Designing a nanobody against a CopG-like ribbon-helix-helix protein

A tyrosine stood out on one of the target's helices, with a histidine beside it and a stretch of largely nonpolar side chains beyond. That surface was our site, and it belonged to a CopG-like ribbon-helix-helix domain-containing protein from Chloroflexota.

Here was the target: MTLQTVTLHLPEDLYQRLQRAAKLTYRSVDEVVVTTINATLVAPPNLPSELADELAAMRLSSDDALWAAAQPSLSPAEAHRLKQINHTAGERPLSHSEAVEQETLLKAYHHSILRRAQALAILAQRGHTVSPENLAPASSL

And here was the starting binder, a nanobody: QVQLQESGGGLVQAGGSLRLSCAASGSISSLSLHTWYRQAPGKQREWVATMVFEEYIIYASSVEGRFTLSRDNAKNTVYLQMNSLKPEDTAVYYCNLRDFEDDYWGQGTQVTVSS

Predicted structure:
């Protein structure tokens, strides 16, 4: 495992808090920082690492950014097309091009729903009243 | 067509536990969302927990650490294990299944937590 070095300019109050936490826990400041970052950037389990990292990083977002992220990222056209392809798949086998298009849209749907659910969960943890009942593919209404 | 049946509600003292079940009939895709909501009289419906696509679970902060979602694929049933119950958890609990654009609801099960 290759370690990376980052140089930080910390406000004095934050540095003192880190030093105090290090003393109280019998750790170095470095260990406290790494532990805090890991605890803050907790990703949902059982996801591909790239997606899991994206969702974990959302914990750093502002409330305004999270409310924006809670909106569907599938366009109404993409959602409509996915609905059409899914209906066709229930009636007949898809062509190769249809199957590729379906897979692309299903990934976009999957990613959109996970991002929205994560945003709402974080907003709830921050004390906002949220409702994920509108986790439909394209609905922001 | 999918039908949902909740069970497991009841009266319990504060600090106690209940396990709610949501049994689904019919065919359900792996891209389904299973959500529990709750609603106390005179209040807005509140999100409790969502199982996204079987293996990703997100909880509302008010229940995180106390409630656990799980699934039994053989029985097509999602469970909500509720521990360390508080009077503010008193509500009708609703099971919801979203299968892409298809939205299914159970009838609700009452949970009452006495002090």
């Amino acid at each position: 495992m290759t370690l990376q070095t980052v140089t930080l300019h910390l406000p004095e109050d934050l540095y003192q808090r880190l030093q105090r936490a290090a003393k109280l826990t019998y750790r170095s400041v470095d260990e406290v920082v790494v532990t805090t970052i890991n605890a803050t950037l907790v990703a949902p389990p059982n996801l591909p690492s790239e997606l899991a990292d994206e969702l974990a990083a959302m914990r750093l977002s502002s409330d305004d950014a999270l409310w924006a992220a809670a909106q569907p990222s599938l366009s109404p056209a993409e959602a409509h097309r996915l609905k059409q392809i899914n209906h066709t798949a229930g009636e007949r086998p898809l062509s190769h091009s249809e199957a590729v298009e379906q897979e692309t849209l299903l990934k976009a749907y999957h990613h959109s729903i996970l991002r929205r659910a994560q945003a709402l969960a974080i907003l709830a943890q921050r004390g906002h009243t949220v409702s994920p009942e509108n986790l439909a593919p394209a609905s922001s209404l | 067509q999918v039908q949902l049946q909740e069970s497991g509600g009841g009266l319990v003292q504060a600090g106690g536990s209940l396990r709610l079940s949501c049994a689904a009939s019919g065919s359900i895709s792996s891209l389904s969302l299973h959500t529990w909501y709750r609603q106390a009289p005179g209040k807005q419906r509140e999100w409790v927990a969502t199982m996204v696509f079987e293996e990703y679970i997100i909880y509302a902060s008010s229940v995180e650490g106390r409630f656990t979602l799980s699934r039994d694929n053989a029985k097509n049933t999602v469970y909500l294990q509720m521990n360390s119950l508080k009077p503010e958890d008193t509500a009708v609990y609703y099971c919801n299944l979203r299968d892409f654009e298809d939205d299914y609801w159970g009838q609700g099960t009452q949970v009452t937590v006495s002090s």

Every structure and every effect on binding was computed, and none was measured. Residues were numbered sequentially along each chain, without an antibody scheme. Each trial changed the running best, which at first was the starting nanobody.

Trial 1. We began with F53G/E101W. The binder's Phe53, in CDR2, lay against target Tyr109, His110, Ile113 and Leu114, while its Glu101, in CDR3, formed a salt bridge with target Lys83 and touched Pro137. If both changes were made, the prediction went, the nanobody would bind worse, so we left them behind. No reliable pose emerged, which left us unable to tell whether the missing ring, the missing charge or the added bulk was responsible.

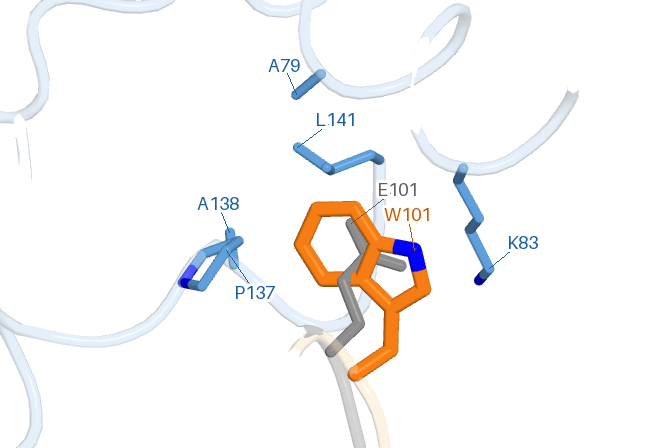
E101W near target Ala79, Lys83 and Pro137, with the old side chain gray, the new one orange and the target's residues blue. Only one of the repeated predictions is pictured each time, with dashes for its possible hydrogen bonds; the text goes by what most predictions agree on, which may be fewer bonds.

Trial 2. Next came L33M/F53R. The binder's Leu33, in CDR1, touched target Ile113 and Leu135, and Phe53 covered the target patch around His110. Benchmarked against the running best, the variant ranked higher for predicted binding and took its place. Met33 now met target Arg116 and Ala117, and Arg53 met His110. The whole pose shifted, giving the framework new contacts with target Thr129, Ser131 and Pro132, although binder Trp47 left Pro132 and Phe100 left Lys83. That reseating may explain the gain, but neither change could be credited alone.

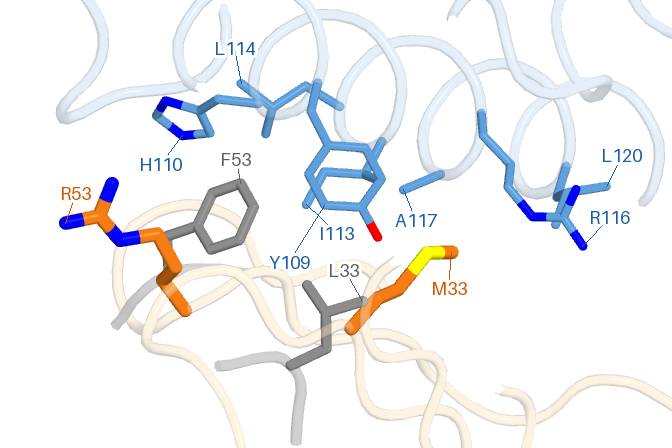
L33M/F53R beside target His110, Ile113, Arg116 and Ala117.

Trial 3. Y56Q replaced a CDR2 tyrosine that sat among target Pro44, Leu114 and Ala117 and hydrogen-bonded to Gln118. The variant gave a large loss in predicted affinity and was dropped. It could not be placed on the target with any certainty. Glutamine can also form hydrogen bonds, so what it lacked was probably the ring's reach and broad packing surface.

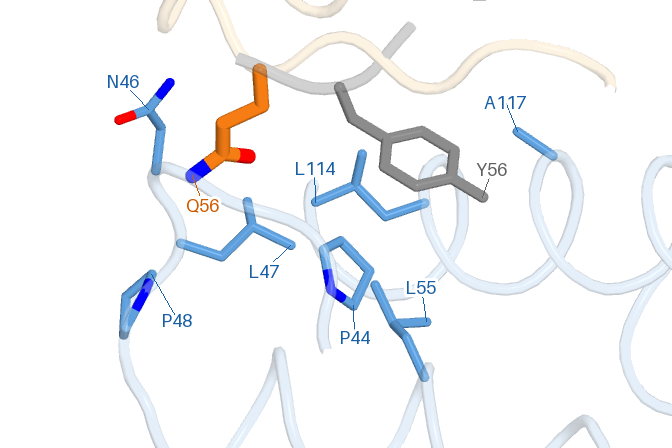
Y56Q with target Pro44, Leu55, Leu114 and Ala117.

Trial 4. I58V took one carbon from a CDR2 side chain that rested on target Ala121. The verdict on I58V: a better predicted binder, and our new running best. Val58 touched both Ala117 and Ala121 of the target, while binder Met33, Trp47 and Glu55 picked up target Ile113, Leu120 and Leu114, respectively. The smaller side chain seemingly let the nanobody settle closer to the helix.

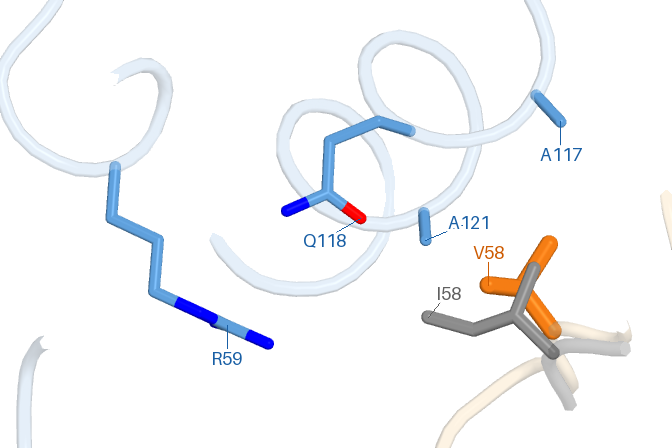
I58V facing target Ala117, Gln118 and Ala121.

Trial 5. R98D/F100L took us to CDR3. Binder Arg98 sat close to target Arg116, positive against positive, and Phe100 touched target Leu82, Leu106 and Tyr109, with a backbone hydrogen bond to that tyrosine. If these changes were made, the nanobody was expected to bind better, and both were carried forward. Asp98 formed a salt bridge with Arg116 and hydrogen-bonded to Tyr109 through side chain and backbone. Leu100 kept Leu82 and Tyr109, and binder Glu101 gained target Pro72, Leu74 and Ala79, though Arg53 loosened from His110. Turning repulsion into attraction was the likeliest reason, but the leucine's share was not separated out.

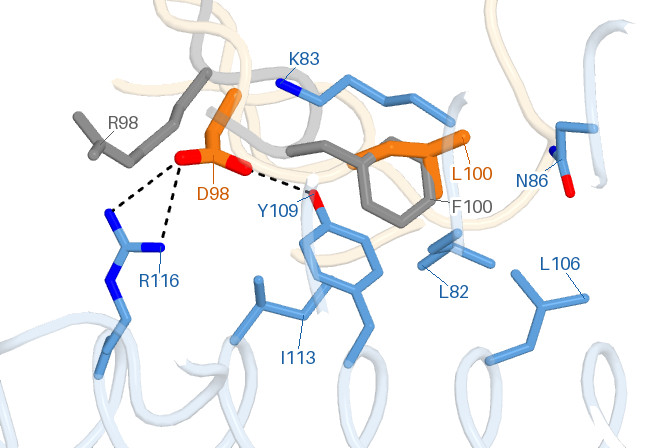
R98D/F100L among target Leu82, Leu106, Tyr109 and Arg116.

Trial 6. M33D put an acid where the binder's methionine lay against target Ile113 and Arg116. Set against the running best, this variant ranked far lower for predicted binding, and Met33 stayed. Asp33 only grazed Ile113, with no salt bridge to Arg116, and binder Glu101 lost its contact with target Pro72 and its hydrogen bond to Leu74. A short, charged side chain probably paid to shed water here and got little packing in return.

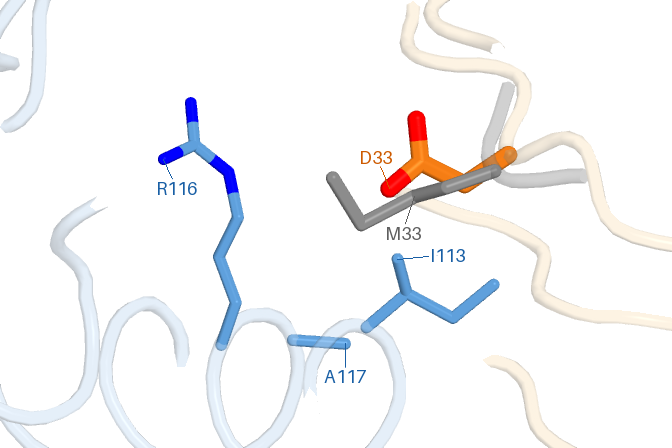
M33D next to target Ile113, Arg116 and Ala117.

Trial 7. M33L/D98R restored two starting residues. Met33 had been touching target Ile113 and Arg116, and Asp98 had been bonded to target Tyr109 and Arg116. The variant brought a loss in predicted affinity and was set aside. Leu33 kept only Ile113, while Arg98 gave up the bonds and faced the positive Arg116 again. This fitted the charge explanation, although once more two changes had come together.

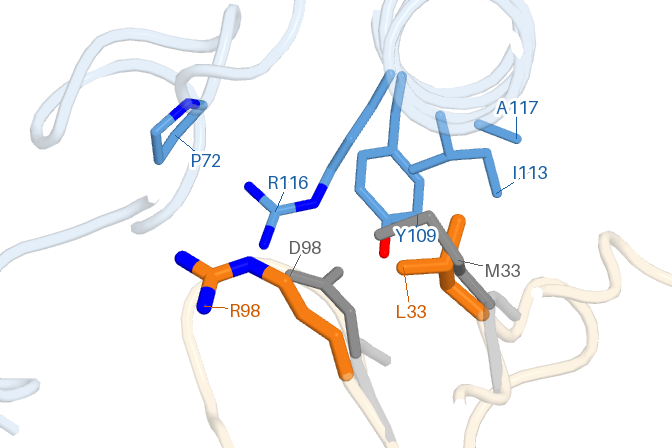
M33L/D98R with target Tyr109, Ile113 and Arg116.

Trial 8. R53S shortened a CDR2 arginine that by now only brushed target His110. For R53S: essentially no change in predicted binding, so the running best stood. Ser53 made no lasting contact with the target, and binder Glu55 stopped packing against His110. In this pose the arginine apparently had little to lose.

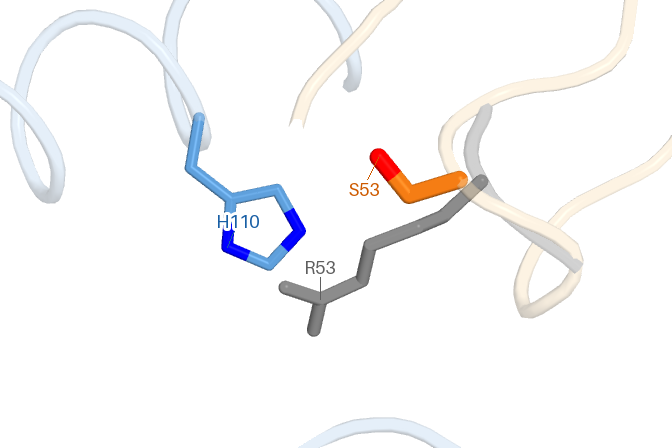
R53S beside target His110.

Trial 9. L31V trimmed a CDR1 leucine lying across target Leu106, Tyr109 and His110. If this change was made, the nanobody was predicted to bind about equally well, and we kept the leucine. Val31 reached the same residues, which suggested that a smaller nonpolar group sufficed. Elsewhere, binder Glu101 traded its hydrogen bond to the backbone of target Leu74 for a salt bridge with Arg116.

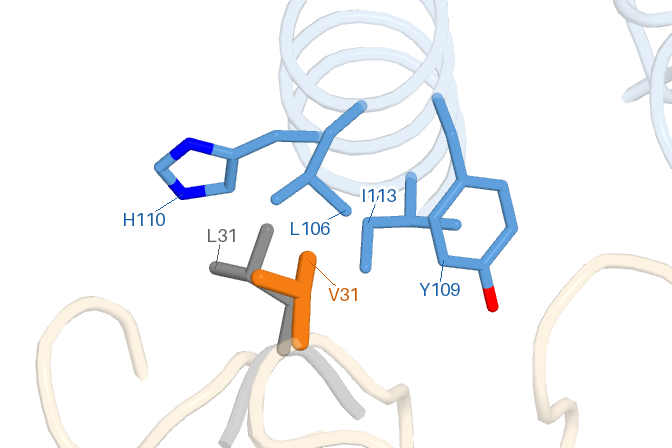
L31V near target Leu106, Tyr109, His110 and Ile113.

Trial 10. L31F offered an aromatic ring to the same target patch of Leu106, Tyr109 and His110. Compared with the running best, the variant ranked about level for predicted binding and was not adopted. Phe31 had the same partners as the leucine, so its extra surface seemed to find nothing more to hold.

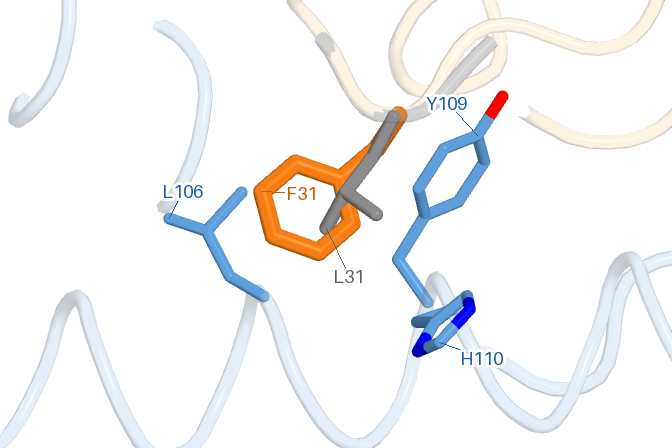
L31F with target Leu106, Tyr109 and His110.

Trial 11. Y56D changed the binder tyrosine that now nestled among target Pro44, Leu55, Leu114 and Ala117, still hydrogen-bonded to Gln118. This variant led to a steep loss in predicted affinity, and the tyrosine stayed. There was no trustworthy pose to inspect, but a small, charged side chain was presumably a poor substitute for a ring in that mostly nonpolar pocket.

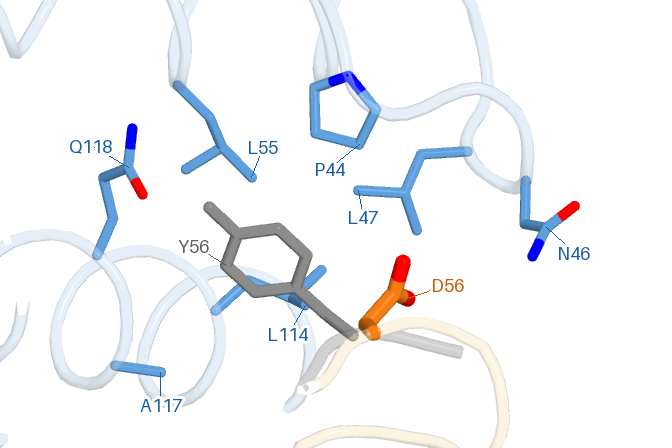
Y56D laid onto the earlier design's pose, with target Pro44, Leu55, Leu114 and Gln118.

Trial 12. L31I/V58A changed the binder's leucine on target Leu106, Tyr109 and His110, and its valine on target Ala117 and Ala121. The result for L31I/V58A: no real change in predicted binding, and neither was kept. Ile31 preserved the leucine's contacts, while Ala58 only skimmed Ala121. Binder Met33 gained a contact with Ala117, which may have made up the difference.

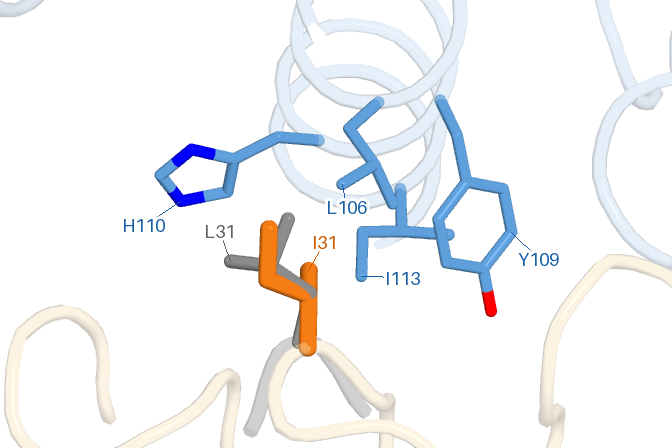
L31I beside target Leu106, Tyr109, His110 and Ile113.

Trial 13. Y56V/L100G altered both CDR2 and CDR3. Tyr56 occupied the target pocket around Pro44, Leu114 and Gln118, and Leu100 leaned on target Leu82 and Tyr109. If both changes were made, the nanobody was expected to bind far worse, so we discarded them. Val56 reached only Leu114, and Gly100 retained just the backbone hydrogen bond to Tyr109. The earlier replacements of Tyr56 made its loss the main suspect, though lost packing at position 100 could have added to the cost.

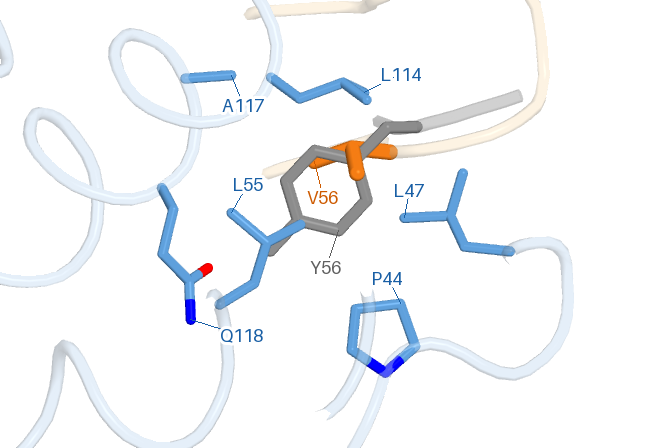
Y56V among target Pro44, Leu55, Leu114 and Gln118.

Trial 14. L31G removed the binder side chain that touched target Leu106, Tyr109 and His110. Benchmarked against the running best, the variant ranked roughly equal for predicted binding, and Leu31 remained. Gly31 made only glancing contact with target Tyr109 and Ile113, while binder Arg53 gained a hydrogen bond to His110. That bond may have compensated, but the simpler reading of all the variants at position 31 was that its contacts contributed little.

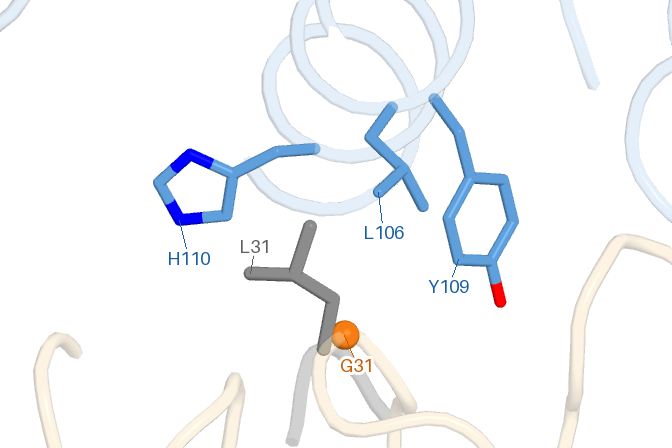
L31G near target Leu106, Tyr109 and His110.

Trial 15. S32G/R53K changed two lightly engaged binder residues, Ser32 at the edge of target Tyr109 and Ile113, and Arg53 at the edge of His110. The variant came out near parity in predicted affinity and was not carried forward. Gly32 stayed marginal, and Lys53 settled against His110, while binder Leu31 and Glu55 lost their packing there. Contacts around that histidine appeared to be easily exchanged.

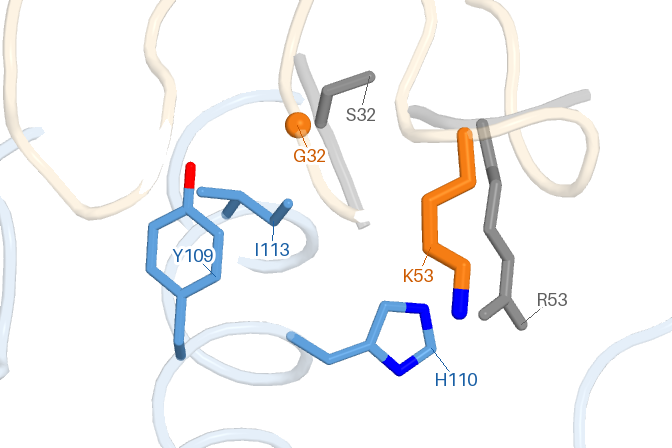
S32G/R53K with target Tyr109, His110 and Ile113.

Trial 16. T50W/V52F placed two aromatic rings in CDR2, where Thr50 touched target Ala117 and Val52 touched Ile113 and Leu114. The verdict on T50W/V52F: a much worse predicted binder, which we dropped. Trp50 met target Ile113 and Ala117, and Phe52 met His110 and Ile113, but binder Met33, Trp47 and Glu55 lost target Arg116, Leu120 and Leu47, respectively. One or both rings probably propped apart surfaces that had fitted closely.

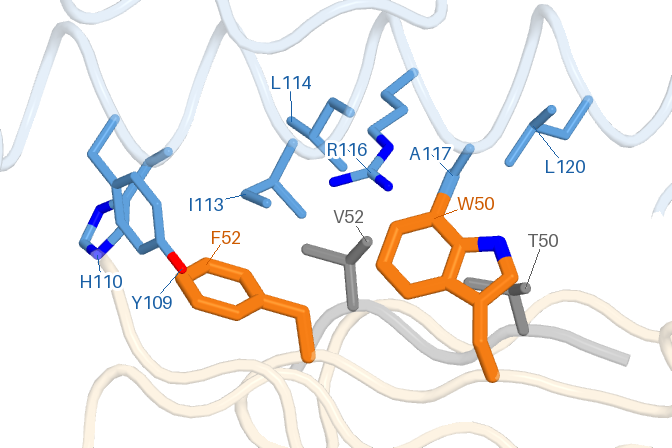
T50W/V52F facing target His110, Ile113, Leu114 and Ala117.

Trial 17. S32N/T50S changed the binder's serine that brushed target Tyr109 and Ile113, and its threonine on target Ala117. If these changes were made, the nanobody was predicted to bind about as well, so the running best held. Asn32 remained peripheral, Ser50 lightly touched target Ala117 and Leu120, and binder Met33 picked up Ala117. The threonine's methyl group looked dispensable.

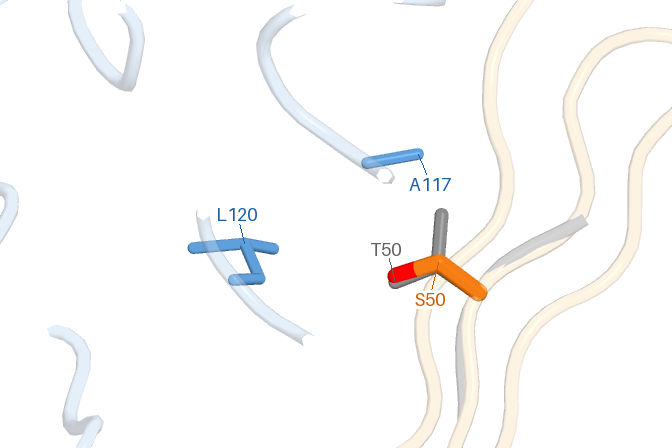
T50S beside target Ala117 and Leu120.

Trial 18. L100D/D102W changed CDR3, where Leu100 lay on target Leu82 and Tyr109 and Asp102 formed a salt bridge with target Lys83. Against the running best, the variant ranked lower for predicted binding and was rejected. Asp100 left Leu82 but touched target Pro72 and Tyr109, hydrogen-bonded to Ser112 and paired with Arg116. Trp102 scarcely reached Lys83, whose salt bridge passed to binder Asp99. The new polar contacts apparently did not repay what was lost, including the backbone hydrogen bonds from binder positions 98 and 100 to Tyr109.

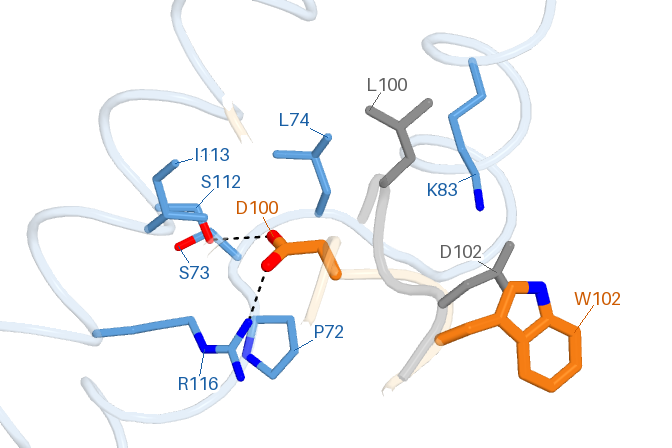
L100D/D102W, with the old binder laid onto the new pose, near target Pro72, Lys83, Ser112 and Arg116.

The best design overall was therefore the one from trial 5, carrying L33M/F53R/I58V/R98D/F100L. Its predicted binding was far better than that of the starting nanobody, and its interface was modelled with confidence.

Here was its sequence: QVQLQESGGGLVQAGGSLRLSCAASGSISSLSMHTWYRQAPGKQREWVATMVREEYIVYASSVEGRFTLSRDNAKNTVYLQMNSLKPEDTAVYYCNLDDLEDDYWGQGTQVTVSS

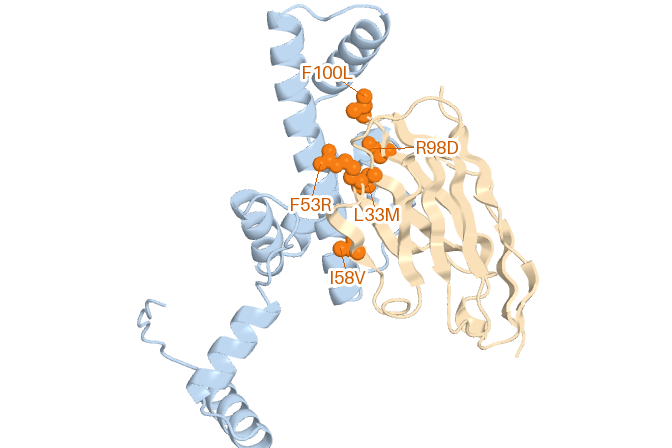
The whole final complex, with the target pale blue, the binder pale orange and the side chains that differ from the start as orange spheres.

So what did this target want from a binder? Most clearly, the predictions favored a tyrosine at binder position 56, filling the pocket of target Pro44, Leu55, Leu114 and Ala117 and hydrogen-bonding to Gln118. Along the target helix from Ile113 to Ala121, they favored a flexible, nonpolar methionine at binder position 33 and compact side chains at 50, 52 and 58, with valine ahead of isoleucine at 58.

In CDR3 they favored Asp98 opposite target Arg116 and Tyr109, Leu100 against target Leu82 and Tyr109, and Asp102 beside target Lys83, although these positions were only ever changed alongside others. The framework's Tyr37, Arg45, Trp47 and Trp105 covered the target from Leu120 to Pro132, but their importance went untested. Binder positions 31, 32 and 53 tolerated every replacement tried in the final pose.

The things to avoid, by these predictions, were losing the ring at binder position 56, putting an acid at 33, setting a positive charge at 98 against target Arg116, and crowding the helix with aromatic rings at both 50 and 52.